The starting design is a nanobody directed at a tetratricopeptide repeat protein from Bacillales, and it sits against the target's helices, using framework as well as loop residues.

Target sequence, possibly one domain of the protein: MSVDQNLLGKVLEKEGKIDEAILLYEENVEKGFDGSFPYDRLSIIYRKQGKFADEIRILEKAISVFEKVNKQRPDRDPKLHQYKKRLEKAKKLME

Starting design: QVQLVESGGGLVQPGRSLRLSCAASGYTISDKIVAWYRQAPGKQRELVASILSSGITRYADSVKGRFTISRDNGKNTVYLQMNSLKPEDTAVYYCNVRALRYWGQGTQVTVSS

Backbone model:
């Protein structure tokens, strides 16, 4: 279900249906999807829309999720580092 | 059998308010993503408001500050409170529970002098 929703969201983005794609990604984020895709897509979308408060919310959720994933997973620490840096930048942009 | 029934539409003057209801039967929607869409004649259906399973709400820019989506867990119903209505809000309004991939018949809202 969650992987399929990410794939459908990508199709919707290509079709220009950005608001519908956001709903699918937000659902996966709400469920704590343990891969980077919905967090990466939403943070990019919200940055492009100038919705920095939403970007910050997504990045904070991503950090919370990735702190809890298996420490042996190869993408965990690189993504945590990336999300923390992006969070600091987003906070400065919202000022 | 799962049903979503939109209600509460009507003809109103600009500046007035309406409250739409999306009542579900045969399926619990209190913890689901529910969204309101609208479609005006000759236009594509557009997302107006949504409420996430967590209770977080989101709005299209055109309705922000005027419309409020809410949930009543006891009635298995989601509402759209529409204040300060404008002629450009005229449309058929549909609710959608994302997990169901299903659209009802909608409820007409007409805002006209």

Numbering is sequential along each chain and follows no antibody scheme. Binder framework residue Leu47 rests on target Asp19 and Leu23, while CDR1 and CDR2 meet a patch that includes target Glu26 and Glu27. Nothing here is measured: all structures and outcomes are computed predictions. Each design is compared with the parent sequence, the best so far.

The first design mutates binder leucine 52 and arginine 58 to asparagine. Leu52 lies against target Glu26; Arg58 contacts target Ile22 and Tyr46 and forms a salt bridge with Asp54. Per the model, the pair probably lowers affinity. No reliable placement emerges, perhaps because asparagine supplies neither a hydrophobic surface nor a charge.

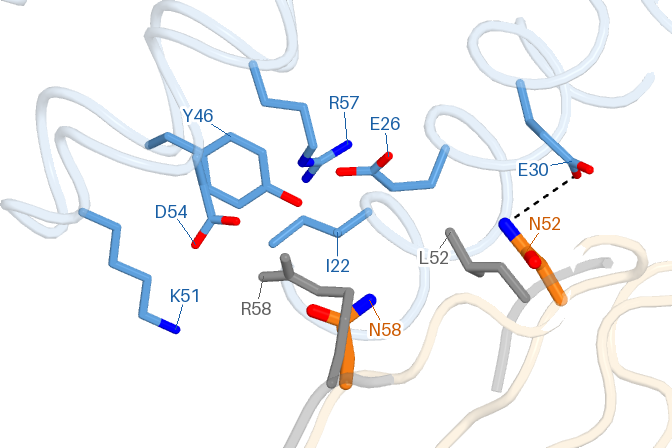
Arginine 58 and leucine 52 to asparagine (old side chains gray, new orange), with target Ile22, Glu26, Tyr46 and Asp54 in blue. Throughout, dashed lines are the polar contacts of just the one model drawn; the description keeps to bonds found in a majority of the models.

Next, alanine 35, which grazes target Leu23, goes to leucine, and the salt-bridging arginine 58 to lysine. Relative to the parent sequence, this design is predicted to bind worse. Its position is uncertain, so the cost could lie in leucine's bulk or lysine's shorter reach.

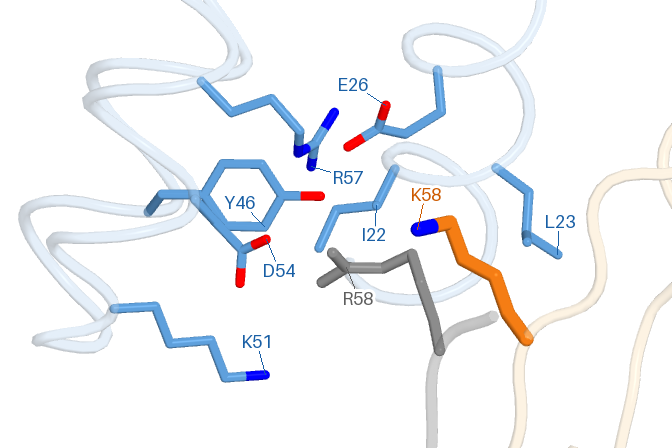
Arginine 58 to lysine, with target Ile22, Tyr46 and Asp54.

Isoleucine 33, which leans on target Glu27, goes to tyrosine, and arginine 101, which has no steady partner, to glutamine. Predicted binding goes down. The binder finds no dependable pose; the aromatic ring may be too large for the site.

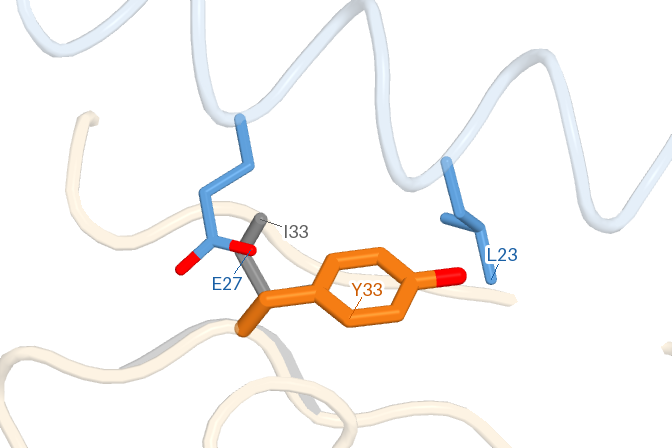
Isoleucine 33 to tyrosine, laid onto the earlier design's pose, with target Leu23 and Glu27.

Leucine 52 to lysine and arginine 58 to serine alter the residues facing target Glu26 and Asp54, respectively. The computed outcome is negative for binding. Lysine could in principle pair with glutamate, but the complex is too uncertain to show this or explain the loss.

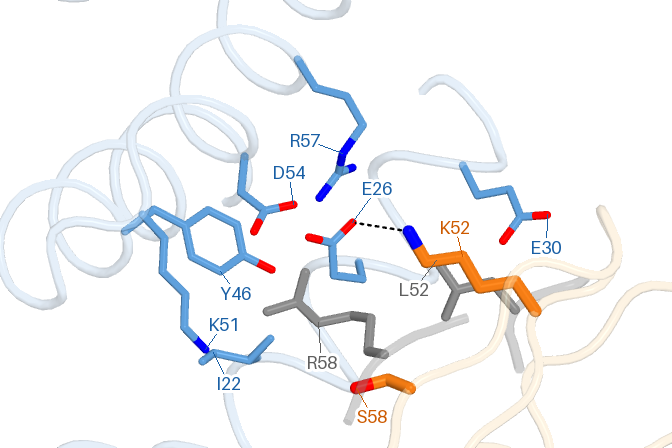
Arginine 58 to serine and leucine 52 to lysine, with target Glu26, Tyr46 and Asp54.

Isoleucine 33, beside target Glu27, goes to valine, and arginine 98, which brushes target Leu24 and Glu27, to asparagine. Per the model, this probably boosts affinity, and the design becomes the parent sequence. Val33 contacts target Leu23 as well as Glu27, while Asn98 only skims the surface. Binder Ser50 gains target Leu23, binder Leu52 gains target Glu30, and binder Arg58 pairs with target Glu26 and no longer lies near the like-charged Lys51. Smaller side chains may let the binder seat better, though neither mutation is isolated.

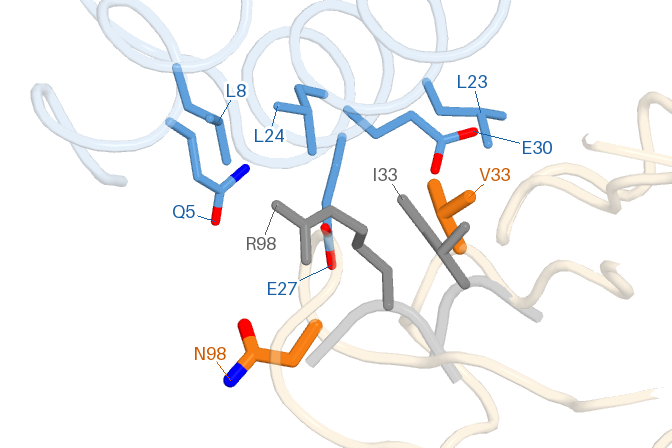
Isoleucine 33 to valine and arginine 98 to asparagine, with target Gln5, Leu23, Leu24 and Glu27.

Valine 33, on target Leu23 and Glu27, goes to leucine, and leucine 52, on target Glu26 and Glu30, to proline. This design is predicted to bind far worse than the parent sequence and cannot be placed reliably. Proline may distort the CDR2 backbone, and leucine may not fit valine's space.

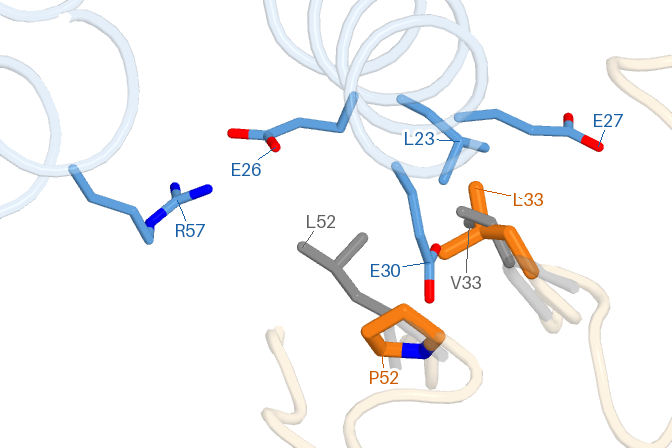
Valine 33 to leucine and leucine 52 to proline, with target Leu23, Glu26, Glu27 and Glu30.

The same two contact residues change again: valine 33 to threonine and leucine 52 to asparagine. Modelled binding falls. Thr33 keeps only target Leu23, Asn52 keeps only target Glu30, and binder Ile56 leaves target Arg57. Polar replacements seem less suited to lying along the hydrocarbon stems of the target's glutamates.

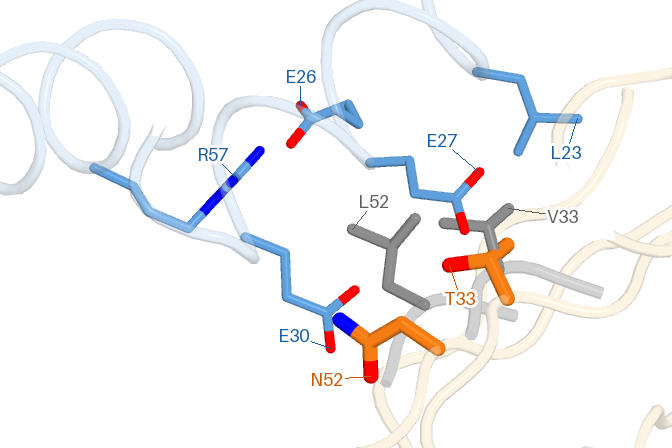
Valine 33 to threonine and leucine 52 to asparagine, with target Leu23, Glu26, Glu27 and Glu30.

Isoleucine 56, against target Arg57, goes to threonine, and asparagine 98, in marginal contact with target Gln5 and Glu27, to valine. The computed outcome is strongly positive for binding, and both mutations enter the parent sequence. In a shifted pose, Val98 sits on target Glu20 and Leu24, and Thr56 hydrogen-bonds to target Glu30. Binder Tyr37 gains a hydrogen bond to target Glu20, and binder Val33 reaches target Leu24. Binder Ser53 and the Ser54 backbone release target Glu30, and the Ser53 backbone now bonds to target Glu27. Covering a leucine with valine and offering a hydroxyl to a carboxylate plausibly both help.

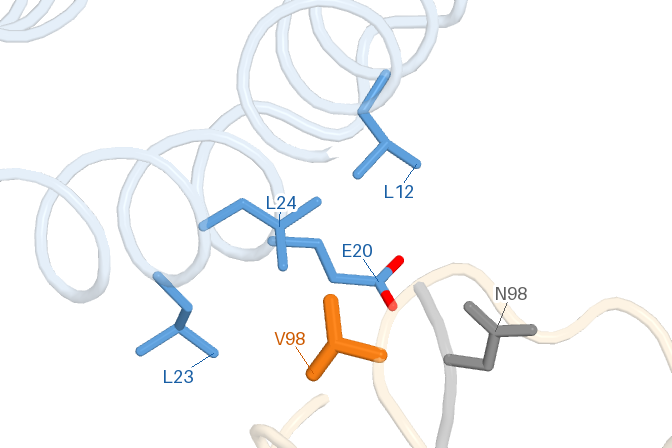
Asparagine 98 to valine, the old binder laid onto the new pose, with target Glu20 and Leu24.

Aspartate 31, which lightly touches target Glu27 and Lys31, goes to glutamine, and valine 98, on target Glu20 and Leu24, to serine. Per the model, affinity probably drops. Gln31 has no stable contact, Ser98 keeps only target Leu24, and binder Tyr37 loses its bond to target Glu20. Reduced nonpolar packing may outweigh gains such as a salt bridge from binder Arg58 to target Asp54.

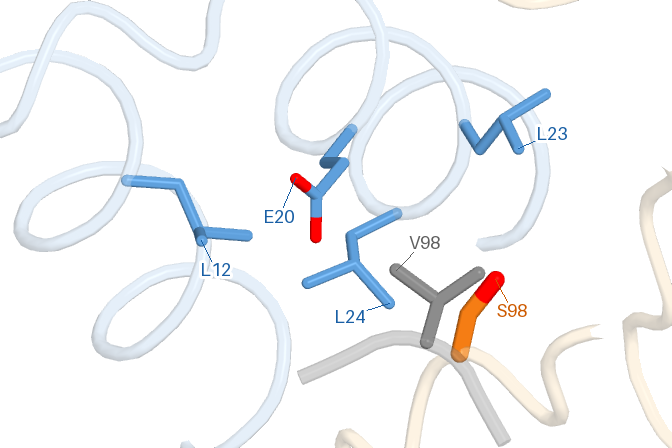
Valine 98 to serine, with target Glu20 and Leu24.

Serine 50, on target Leu23, goes to valine, and leucine 52, spanning target Glu26 and Glu30, to threonine. Relative to the parent sequence, binding is expected to be much worse. No trustworthy pose results; crowding at binder position 50 and lost reach at 52 are both possible.

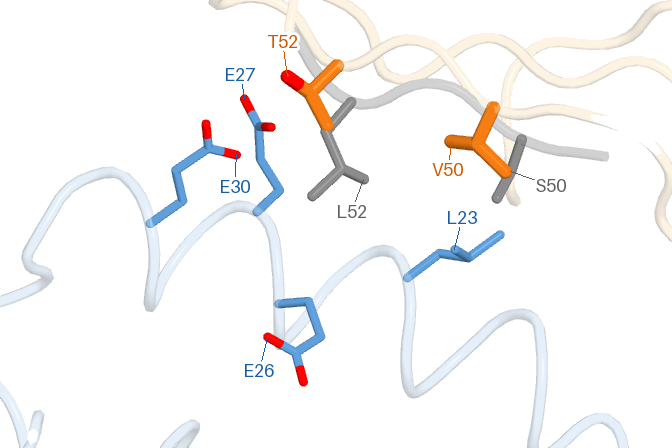
Leucine 52 to threonine and serine 50 to valine, with target Leu23, Glu26 and Glu30.

Serine 54, hydrogen-bonded to target Glu30, goes to asparagine, and valine 98, on target Glu20 and Leu24, to glycine. Predicted binding falls sharply. The binder adopts a different pose, in which Asn54 merely grazes target Arg57 and Gly98 target Glu27. The original side chains probably help hold the parent's orientation.

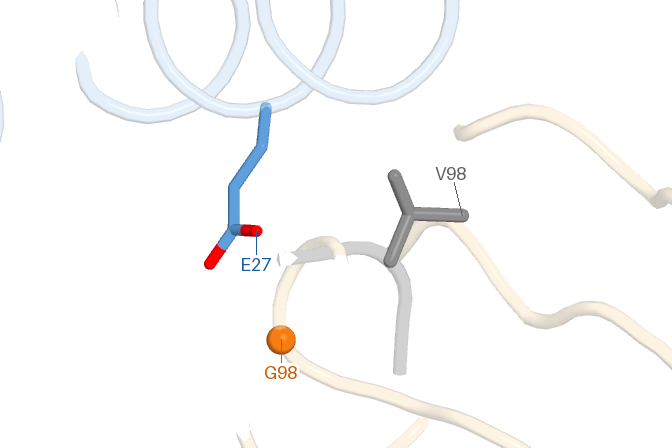
Valine 98 to glycine, the old binder laid onto the new pose, with target Glu27.

Lysine 32, without a regular contact, goes to arginine, and serine 53, whose side chain and backbone bond to target Glu27, to asparagine. The computed outcome is strongly negative for binding. Arg32 bonds to target Gln5 and Glu27 but approaches the like-charged Lys31. The Asn53 backbone switches to target Glu30, which binder Thr56 loses. The new salt bridge apparently cannot offset the rearranged hydrogen bonds and nearby repulsion.

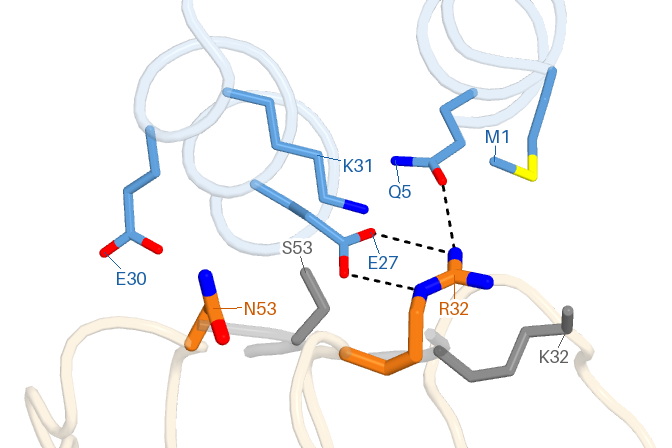
Lysine 32 to arginine and serine 53 to asparagine, with target Gln5, Glu27, Glu30 and Lys31.

Valine 33, touching target Leu23, Leu24 and Glu27, goes to alanine, again alongside serine 53 to asparagine. Per the model, this probably lowers affinity greatly. Ala33 loses both leucines, and Asn53 only brushes target Glu27 and Lys31. Alanine seems too short, and both Asn53 designs lose that position's bonds to target Glu27, suggesting that serine's geometry matters.

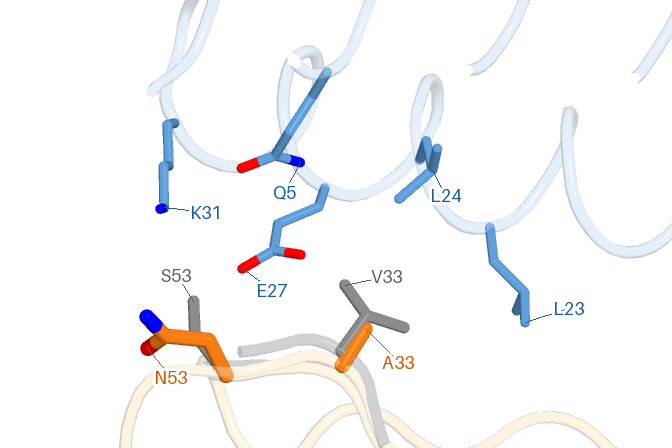
Valine 33 to alanine and serine 53 to asparagine, with target Leu23, Leu24 and Glu27.

Leucine 52, on target Glu26 and Glu30, goes to glutamine, and alanine 99, on target Leu8, to aspartate. This design is predicted to bind worse than the parent sequence. Gln52 hydrogen-bonds to target Glu27 and the Leu23 backbone, and Asp99 to target Gln5, but binder positions 33, 58 and 99 lose packing on target leucines. The added bonds may not repay that loss and the cost of stripping water from polar groups.

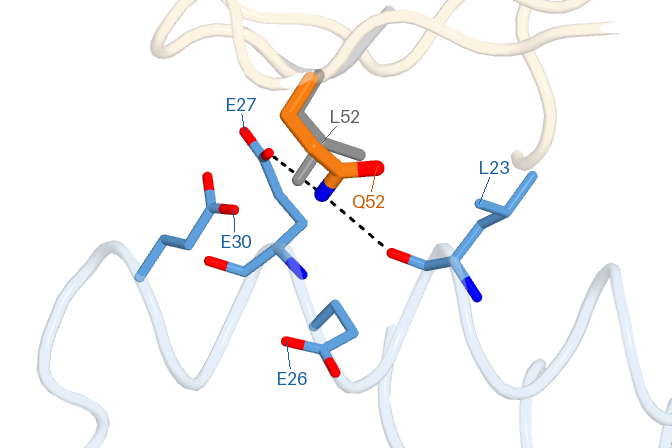
Leucine 52 to glutamine, with target Leu23, Glu26, Glu27 and Glu30.

Valine 33 to isoleucine and valine 98 to glycine change both residues that cover target Leu24. Modelled binding drops steeply. The pose shifts: Ile33 keeps target Leu23 and Glu27, Gly98 makes little contact, and binder Leu100 takes over target Leu24. Binder Tyr37 loses its hydrogen bond, and binder Leu47 and Ser50 leave target Leu23. Both Gly98 designs move, consistent with Val98 acting as an anchor.

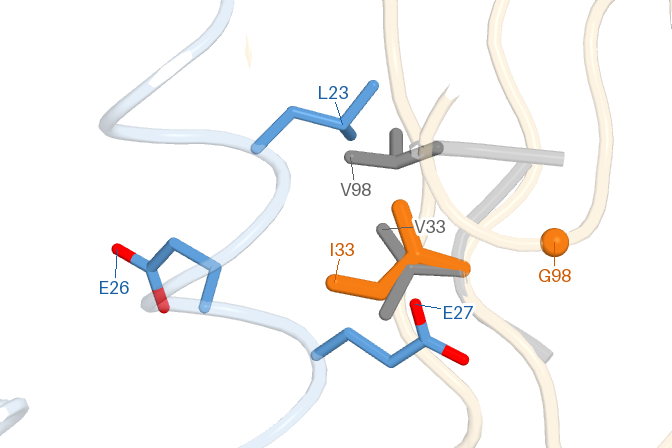
Valine 33 to isoleucine and valine 98 to glycine, the old binder laid onto the new pose, with target Leu23, Glu26 and Glu27.

Serine 50, against target Leu23, goes to glutamine, and arginine 101, salt-bridged to target Glu15 near Lys17, to lysine. The computed outcome is strongly unfavorable for binding. With no reliable pose, contacts cannot explain it, although both designs that enlarge Ser50 fare badly, hinting at limited room.

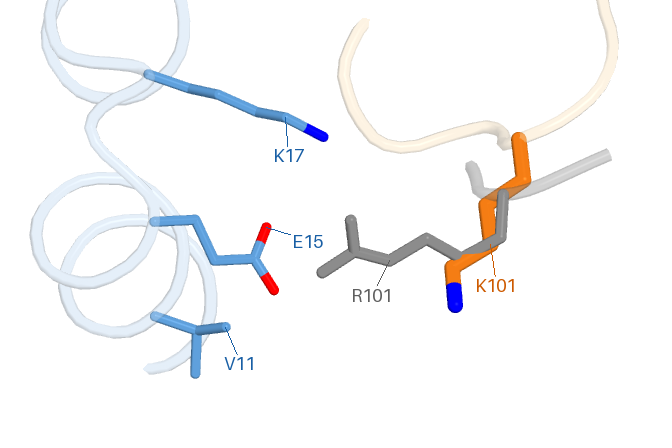
Arginine 101 to lysine, with target Val11, Glu15 and Lys17.

The best design overall carries isoleucine 33 to valine, isoleucine 56 to threonine and arginine 98 to valine, the last by way of asparagine. It is predicted to bind far better than the starting design, with a confidently modelled interface.

Best design: QVQLVESGGGLVQPGRSLRLSCAASGYTISDKVVAWYRQAPGKQRELVASILSSGTTRYADSVKGRFTISRDNGKNTVYLQMNSLKPEDTAVYYCNVVALRYWGQGTQVTVSS

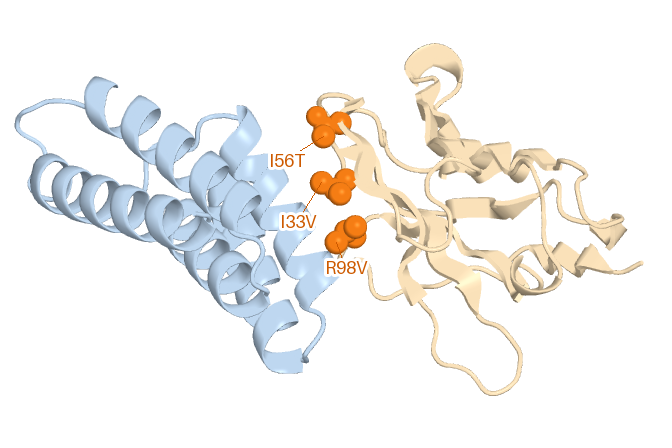
The whole final complex, target pale blue and binder pale orange, with side chains that differ from the start as orange spheres.

The predictions favor a binder that covers target Leu23 and Leu24 with compact side chains and offers hydroxyls to the surrounding glutamates. On the binder, Val33 and Val98 supply nonpolar packing, supported by Leu47, a small Ser50, Leu52 along the glutamate stems, and Ala99. Binder Tyr37 bonds to target Glu20, binder Ser53 to target Glu27, and binder Ser54 and Thr56 to target Glu30. Binder Arg58 and Arg101 form salt bridges with target Glu26 and Glu15, respectively. Because mutations come in pairs, single-position preferences remain inferences. Within that limit, the predictions disfavor larger, smaller or polar substitutes for Val33, bulk at 50, polar residues or proline at 52, asparagine at 53, glycine or serine at 98, and replacing either arginine. They also disfavor extra polar bonds gained at the expense of close packing.